# A helical minibinder against a ubiquitin-like domain

A site made of strands and loops poses a mixed chemical problem. Its nonpolar side chains need covering, while its charges and exposed backbone groups need partners to replace the water they lose. Here the site belonged to a ubiquitin-like domain-containing protein from Percomorphaceae, and the binder was a helical protein of 88 residues. All structures and binding effects described here were computed, and none was measured.

Target sequence: MAVQLKVNGPRGEEKIIDLCDDEEQMKRITVLHLKKKIEHELRIIHDIRMVFRTQTLEESSLLSSYGIKHMSTIQTLLMLPGGHR

Starting binder sequence: SAEEDYLAWLQKGAKDDDPAEALSYYITLYLFWLGRGEKQKAYDSLKLAIIRAKKALALIKDKKLRREFTDWIAKAKIQLAEDLAALQ

A model of the two together, with the target as the first chain:
């Protein structure tokens, strides 16, 4: 079953992202891979971080570790150089 | 709408007591308002971002992170000056 996510881009643009073909593939996707896909598809040139519910997503973590699943909503924020800790 | 919900989420986050956290929301609001053609609201958000960045810088001890914030503030002030000049 295909996995899609809703993304709110920093210019207020909502986009549905086709992430992968099934939940097994989804288990292998890192936050960094999602970030690069979002940056490409929304044509974001600024560094961003992503938030799901109340958690800022750590780039080396797997998406599944946050409970992200089909049609979850991902918020975006711009990030300073050096990153927010 | 999704746009209205996102805006409300940003505005709530901008009220964070941590100035570095609030900064992220204000710089995102800058892009949000630019995308909507709301130039004055965008420039106001950038002004507030600079204020929050200066407050955050006052709390930072790490030399590398202090330099990154100082560099960002300098660039942000230049961007704001260019934005305001373009209004004329």
């Amino acid at each position: 079953m295909a996995v899609q996510l809703k993304v709110n881009g920093p210019r207020g643009e909502e986009k549905i992202i086709d992430l992968c073909d099934d939940e097994e593939q989804m288990k292998r996707i890192t936050v960094l891979h999602l970030k690069k896909k979002i940056e490409h598809e929304l044509r974001i040139i600024h560094d961003i971080r992503m938030v799901f519910r109340t958690q800022t997503l750590e780039e080396s973590s797997l998406l599944s570790s946050y409970g992200i699943k089909h049609m979850s909503t991902i918020q975006t924020l711009l990030m300073l150089p050096g990153g927010h800790r | 709408s999704a746009e209205e919900d996102y805006l409300a989420w940003l505005q709530k986050g901008a009220k964070d007591d941590d100035p570095a956290e609030a900064l992220s929301y204000y710089i995102t609001l800058y892009l949000f308002w630019l995308g909507r053609g709301e130039k004055q609201k965008a420039y106001d958000s950038l002004k507030l971002a600079i204020i929050r960045a200066k407050k955050a810088l006052a709390l930072i001890k790490d030399k590398k992170l202090r330099r990154e914030f100082t560099d960002w503030i300098a660039k942000a002030k230049i961007q704001l000056a260019e934005d305001l000049a373009a209004l004329q």

Every swap was made in the binder, and each variant was compared with the parent sequence, meaning the best design up to that point.

## Helix 1 and the target's strands

What p.Tyr6Thr did, basically, was reduce predicted binding sharply. In helix 1, Tyr6 had rested against target Asn8, Gly9, Pro10 and Gly12 and hydrogen-bonded to the backbone of target Thr76. With threonine, no reliable binding arrangement emerged. Threonine kept a hydroxyl, but was probably too short to stand in for the tyrosine ring.

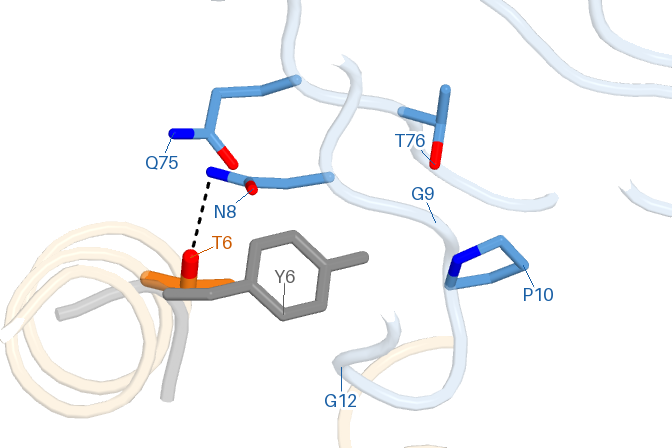
The p.Tyr6Thr swap near target Asn8, Pro10 and Thr76, with the old side chain gray, the new one orange and target residues blue. Here and below, any dashes link polar atoms that lie close in one sampled model; the text counts only contacts that most of the models share.

What the variant with p.Trp9Tyr and p.Ser24Thr did to modelled binding, relative to the parent sequence, was reduce it greatly. Trp9 had covered target Val51, Gln75 and Leu77, whereas Ser24 in helix 2 had only grazed the target. The variant could not be placed with confidence. Loss of the broad indole ring seemed the likelier cause, although neither swap was tested alone.

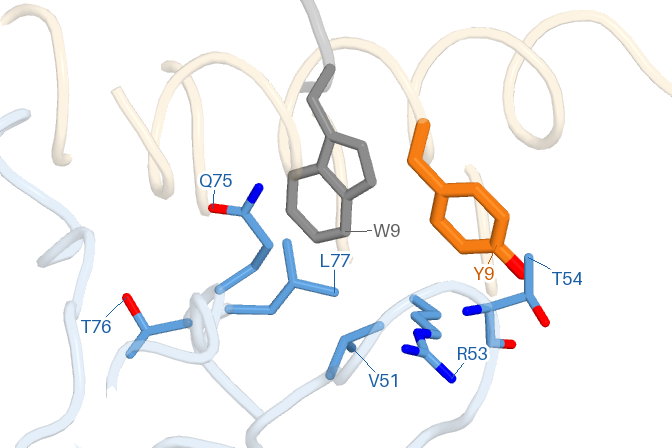
The p.Trp9Tyr swap near target Val51, Gln75 and Leu77, with the variant laid onto the parent's pose.

## Around the helix 1 and helix 2 face

In simulations of the complex, the p.Arg36Gln variant was predicted to bind more favorably than the parent sequence. Arg36 in helix 2 had scarcely reached target Arg11, while glutamine hydrogen-bonded to that residue's backbone. A neutral amide plausibly suited this spot better than another positive charge. Elsewhere, binder Phe69 gained contact with target Pro81, and binder Glu68 lost its hydrogen bond to the backbone of target Gly82. The swap was carried forward.

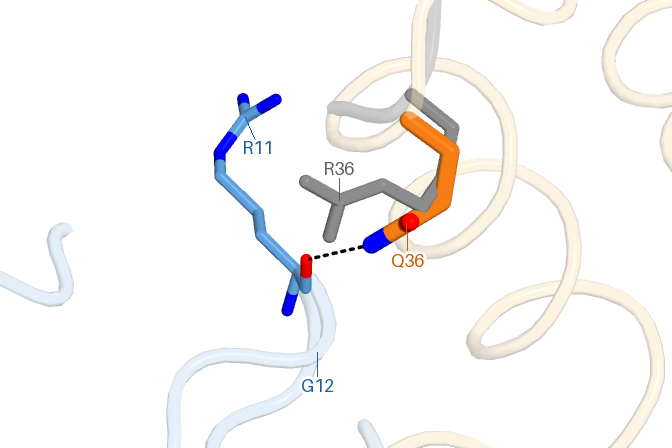
The p.Arg36Gln swap beside target Arg11 and Gly12.

The sequence containing p.Ser24Trp and p.Gly35Asp was predicted to bind far more loosely. In the current parent, Ser24 had hydrogen-bonded to target Arg49 and touched target Leu80, while Gly35, also in helix 2, had brushed target Arg11. The variant had no dependable pose. Either the indole or the new carboxylate may have fitted poorly, but their effects could not be separated.

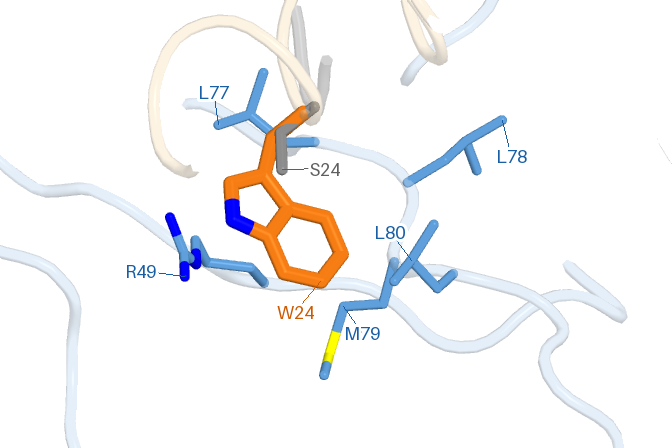
The p.Ser24Trp swap near target Arg49, Leu77 and Leu80.

What p.Glu3Trp and p.Tyr6Val did together was cut predicted binding severely. Glu3 in helix 1 had made only glancing contact with target Gly12, whereas Tyr6 had spanned target Pro10 and Thr76. No convincing complex formed in the model. Valine offered neither ring nor hydroxyl, so the result echoed the threonine variant, though the added tryptophan may have contributed.

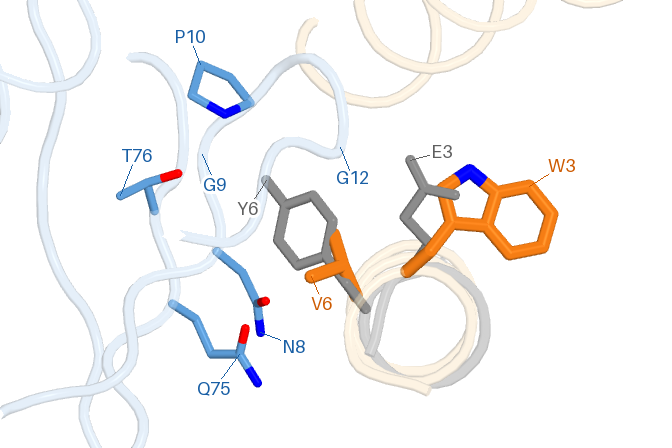
The p.Tyr6Val and p.Glu3Trp swaps near target Pro10, Gly12 and Thr76, with the variant laid onto the parent's pose.

The effect of p.Trp9Leu with p.Phe69Met on computed binding was to reduce it greatly. Trp9 had lain over target Val51, Gln75 and Leu77, and Phe69 in helix 4 against target Pro81. The variant's placement was uncertain. Both replacements were hydrophobic, suggesting that shape or size also mattered in at least one position.

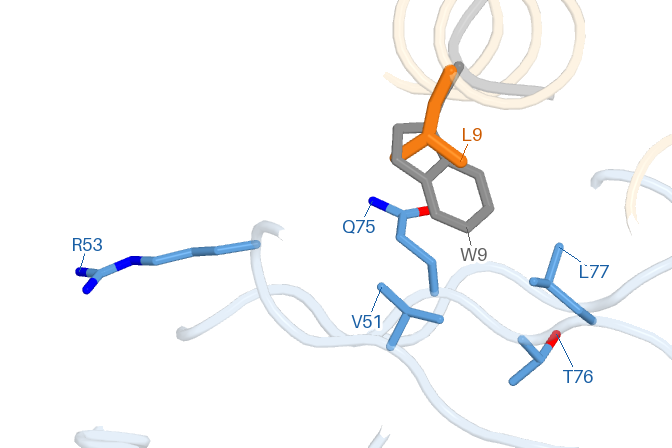
The p.Trp9Leu swap near target Val51, Gln75 and Leu77.

## The target's loops and C-terminal tail

In simulations, the variant with p.Glu3Lys and p.Phe69Tyr was predicted to bind far more favorably, and it became the parent sequence. Lys3 skimmed target Gly12 as glutamate had, and Tyr69 met target Pro81 as phenylalanine had, so the contacts did not explain the gain. The charge reversal might have suited nearby target Glu14, but neither swap could be credited separately.

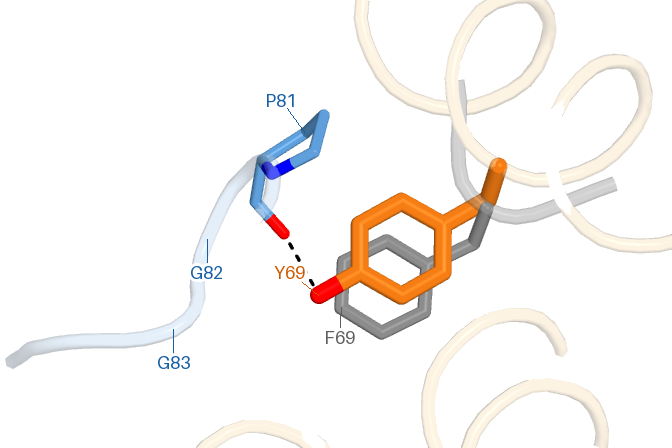
The p.Phe69Tyr swap beside target Pro81, Gly82 and Gly83.

The sequence containing p.Ile27Phe and p.Tyr30Trp was predicted to bind more tightly. In helix 2, Phe27 kept isoleucine's contact with target Leu78 and added target His46. Trp30 also reached that histidine, where Tyr30 had lacked a lasting partner. The larger aromatic surfaces may together have covered it better, outweighing lost contacts between binder Leu31 and target His46 and between binder Tyr69 and target Pro81. Both swaps were kept.

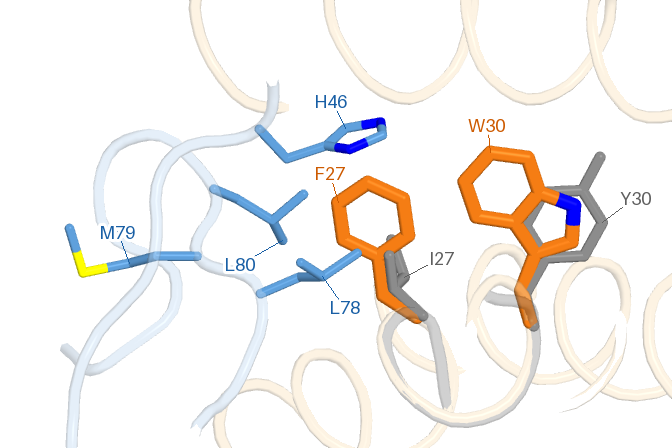
The p.Ile27Phe and p.Tyr30Trp swaps near target His46 and Leu78.

What p.Leu23Ile did, basically, was leave predicted binding as it was. Either isomer at this helix 2 position leaned on target Leu80, as suited side chains of similar size and polarity. Binder Ser24 gained a hydrogen bond to the backbone of target Leu78 without evident benefit, and the parent stayed.

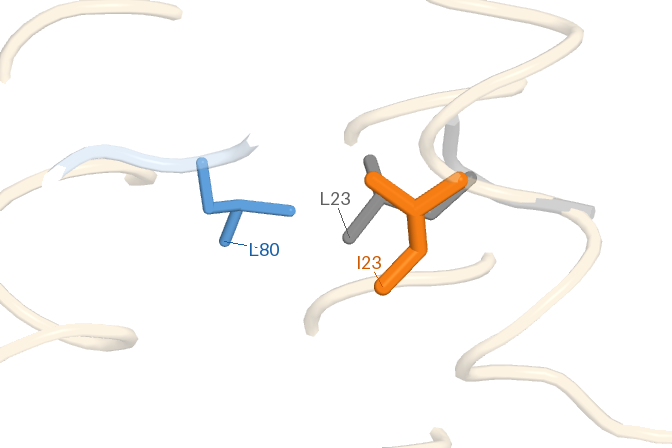
The p.Leu23Ile swap beside target Leu80.

What the variant with p.Tyr6Met and p.Trp30Leu did to modelled binding was weaken it greatly. In this parent, Tyr6 had contacted target Asn8, Gly9 and Pro10 and hydrogen-bonded to the backbone and side chain of target Thr76. Methionine retained only the proline contact, and Leu30 no longer held target His46. Binder Phe27 also lost target Leu78. New contacts from binder Lys3, Trp72 and Gln79 to target Glu14, Leu78 and Ile45, respectively, apparently could not compensate.

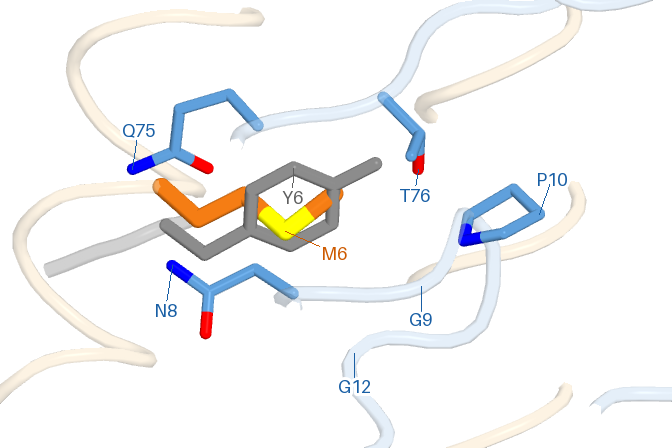
The p.Tyr6Met swap near target Asn8, Pro10 and Thr76.

In simulations, the variant with p.Glu68Trp and p.Tyr69Asp was computed to bind about as favorably as the parent sequence. In helix 4, Glu68 had only brushed the target's tail, and Tyr69 had had no stable partner. Trp68 now lay against target Gly82, and Asp69 formed a salt bridge with target Arg85. Such contacts may be worth little on an exposed, probably mobile tail. Neither swap was kept.

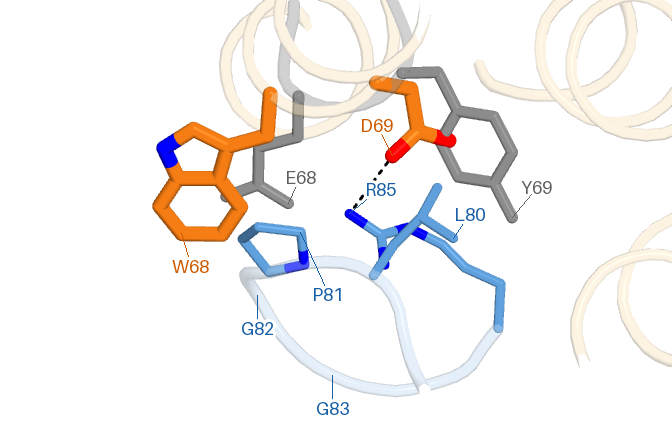
The p.Glu68Trp and p.Tyr69Asp swaps near target Pro81, Gly82 and Arg85.

## The surface around target Thr76 to Leu80

The sequence containing p.Ser24Tyr was predicted to bind with essentially unchanged tightness. Serine had made only marginal contact in this parent, whereas tyrosine lay against target Arg49, Leu77, Met79 and Leu80, and binder Thr28 gained packing with target Leu78. Position 24 therefore had room for a ring, but the added contact brought no clear advantage, and the swap was not retained.

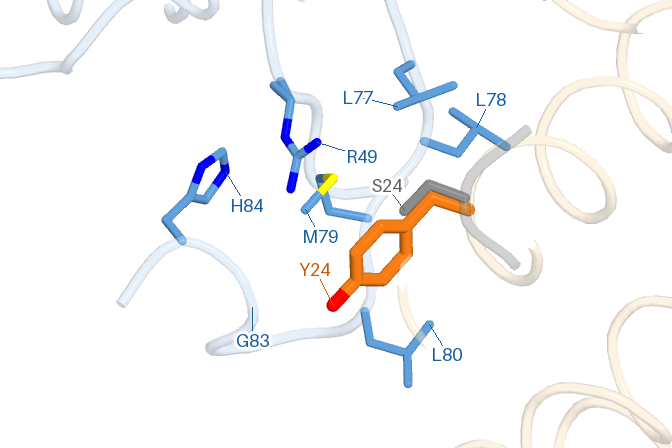
The p.Ser24Tyr swap near target Arg49, Leu77, Met79 and Leu80.

What p.Thr28Trp and p.Glu68Phe did together was lower predicted binding steeply. Thr28 in helix 2 had nestled against target Pro10 and Leu77 and hydrogen-bonded to the backbone of target Leu78, while Glu68 had been peripheral. No trustworthy pose was obtained. Since position 68 had accepted an aromatic residue in another pairing, crowding by Trp28 was the more plausible cause.

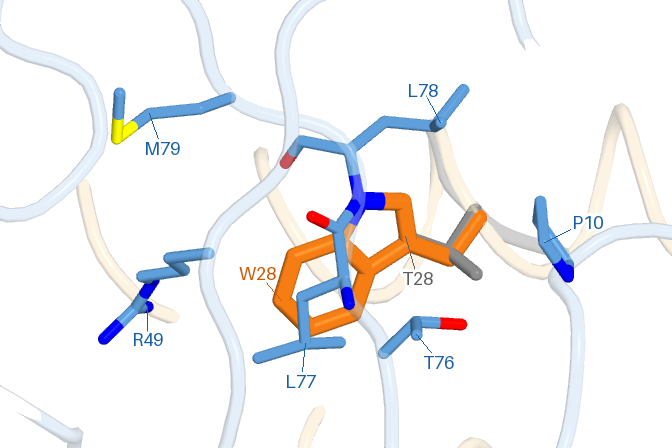
The p.Thr28Trp swap near target Pro10, Leu77 and Leu78, with the variant laid onto the parent's pose.

The effect of p.Trp9Gln with p.Thr28Leu on computed binding was a large reduction. Trp9 and Thr28 had both touched target Leu77, and without them the binder could not be positioned reliably. Glutamine lacked the indole's nonpolar face, and leucine was bulkier than threonine and had no hydroxyl. Either change might have been enough.

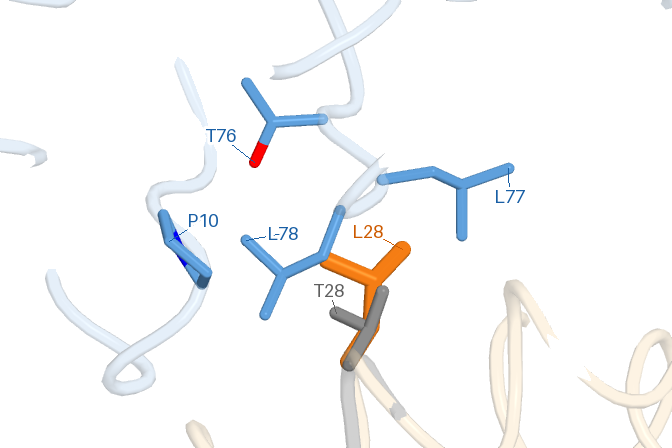
The p.Thr28Leu swap near target Pro10, Leu77 and Leu78, with the variant laid onto the parent's pose.

In simulations, the variant with p.Tyr6Phe and p.Phe27Ile was predicted to bind far less favorably than the parent sequence. Phe6 touched target Gln75 in place of tyrosine's partners, losing the hydrogen bonds to target Thr76. Ile27 gave up target His46 and Leu78 and merely grazed target Leu80, while binder Trp30 also lost the histidine. The binder appeared to have shifted, possibly for want of the tyrosine hydroxyl, though the swap at position 27 may have shared the blame.

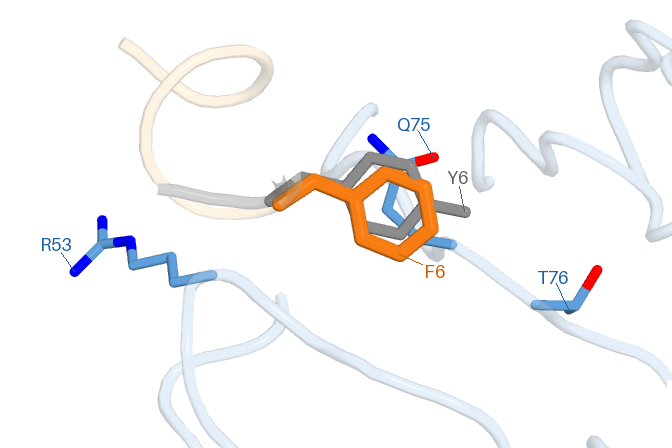
The p.Tyr6Phe swap near target Arg53, Gln75 and Thr76, with the parent laid onto the new pose.

The sequence containing p.Leu23Val was predicted to bind about as tightly as the parent, which was retained. Valine still reached target Leu80, and binder Ser24 again gained a hydrogen bond to the backbone of target Leu78. As with isoleucine, the exact aliphatic shape seemed to matter little.

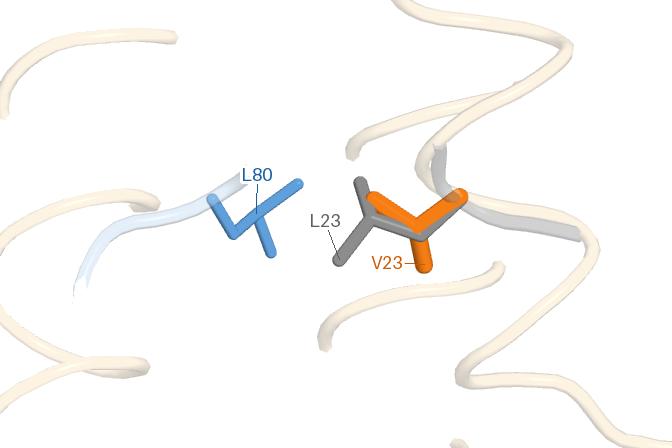
The p.Leu23Val swap beside target Leu80.

What p.Tyr6Phe and p.Gln36Tyr did, basically, was reduce predicted binding sharply. Phe6 again traded tyrosine's contacts for target Gln75, and Tyr36 lost glutamine's hydrogen bond to the backbone of target Arg11. Binder Leu65 gained packing with target Pro81 and binder Tyr69 a hydrogen bond to its backbone, without making up the loss. The repeated displacement of Phe6 suggested that the hydroxyl helped position helix 1, although that swap was never tested alone.

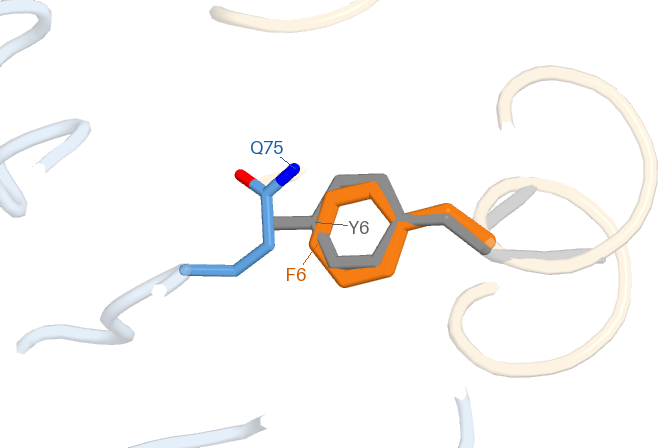
The p.Tyr6Phe swap beside target Gln75, with the parent laid onto the new pose.

## The interface as a whole

The best design overall carried p.Glu3Lys, p.Ile27Phe, p.Tyr30Trp, p.Arg36Gln and p.Phe69Tyr. It was predicted to bind far better than the starting sequence, and its interface was modelled with confidence.

Final binder sequence: SAKEDYLAWLQKGAKDDDPAEALSYYFTLWLFWLGQGEKQKAYDSLKLAIIRAKKALALIKDKKLRREYTDWIAKAKIQLAEDLAALQ

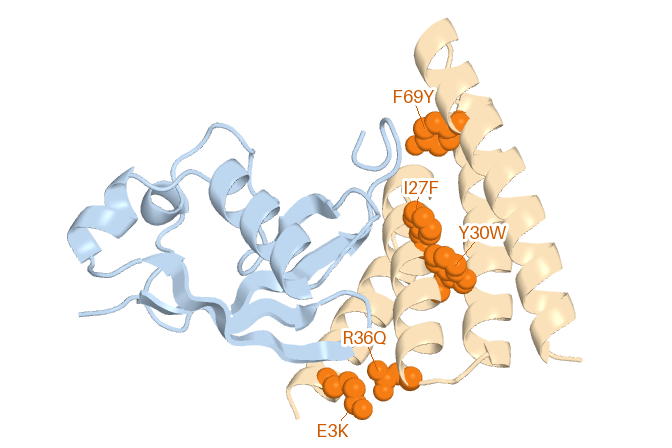
The final complex, with the target pale blue, the binder pale orange and side chains that differ from the start as orange spheres.

The predictions favored an interface built on binder Tyr6, Trp9 and Thr28. Position 6 called for a ring with a hydroxyl, linking target Pro10 and Thr76. Position 9 appeared to need a broad indole over target Val51, Gln75 and Leu77, and position 28 a small polar side chain beside the backbone of target Leu78. Every variant that replaced one of these fared far worse, although the evidence for positions 9 and 28 came only from paired swaps.

Around that center, the predictions favored binder Phe27 and Trp30 together against target His46, a neutral Gln36 at the backbone of target Arg11, and binder Lys3 combined with Tyr69. Binder position 23 accepted leucine, isoleucine or valine, while extra contacts from positions 24, 68 and 69 brought no clear gain. The changes to avoid, by these predictions, were removing the ring or hydroxyl at position 6, shrinking position 9, enlarging position 28, and combining Trp24 with Asp35.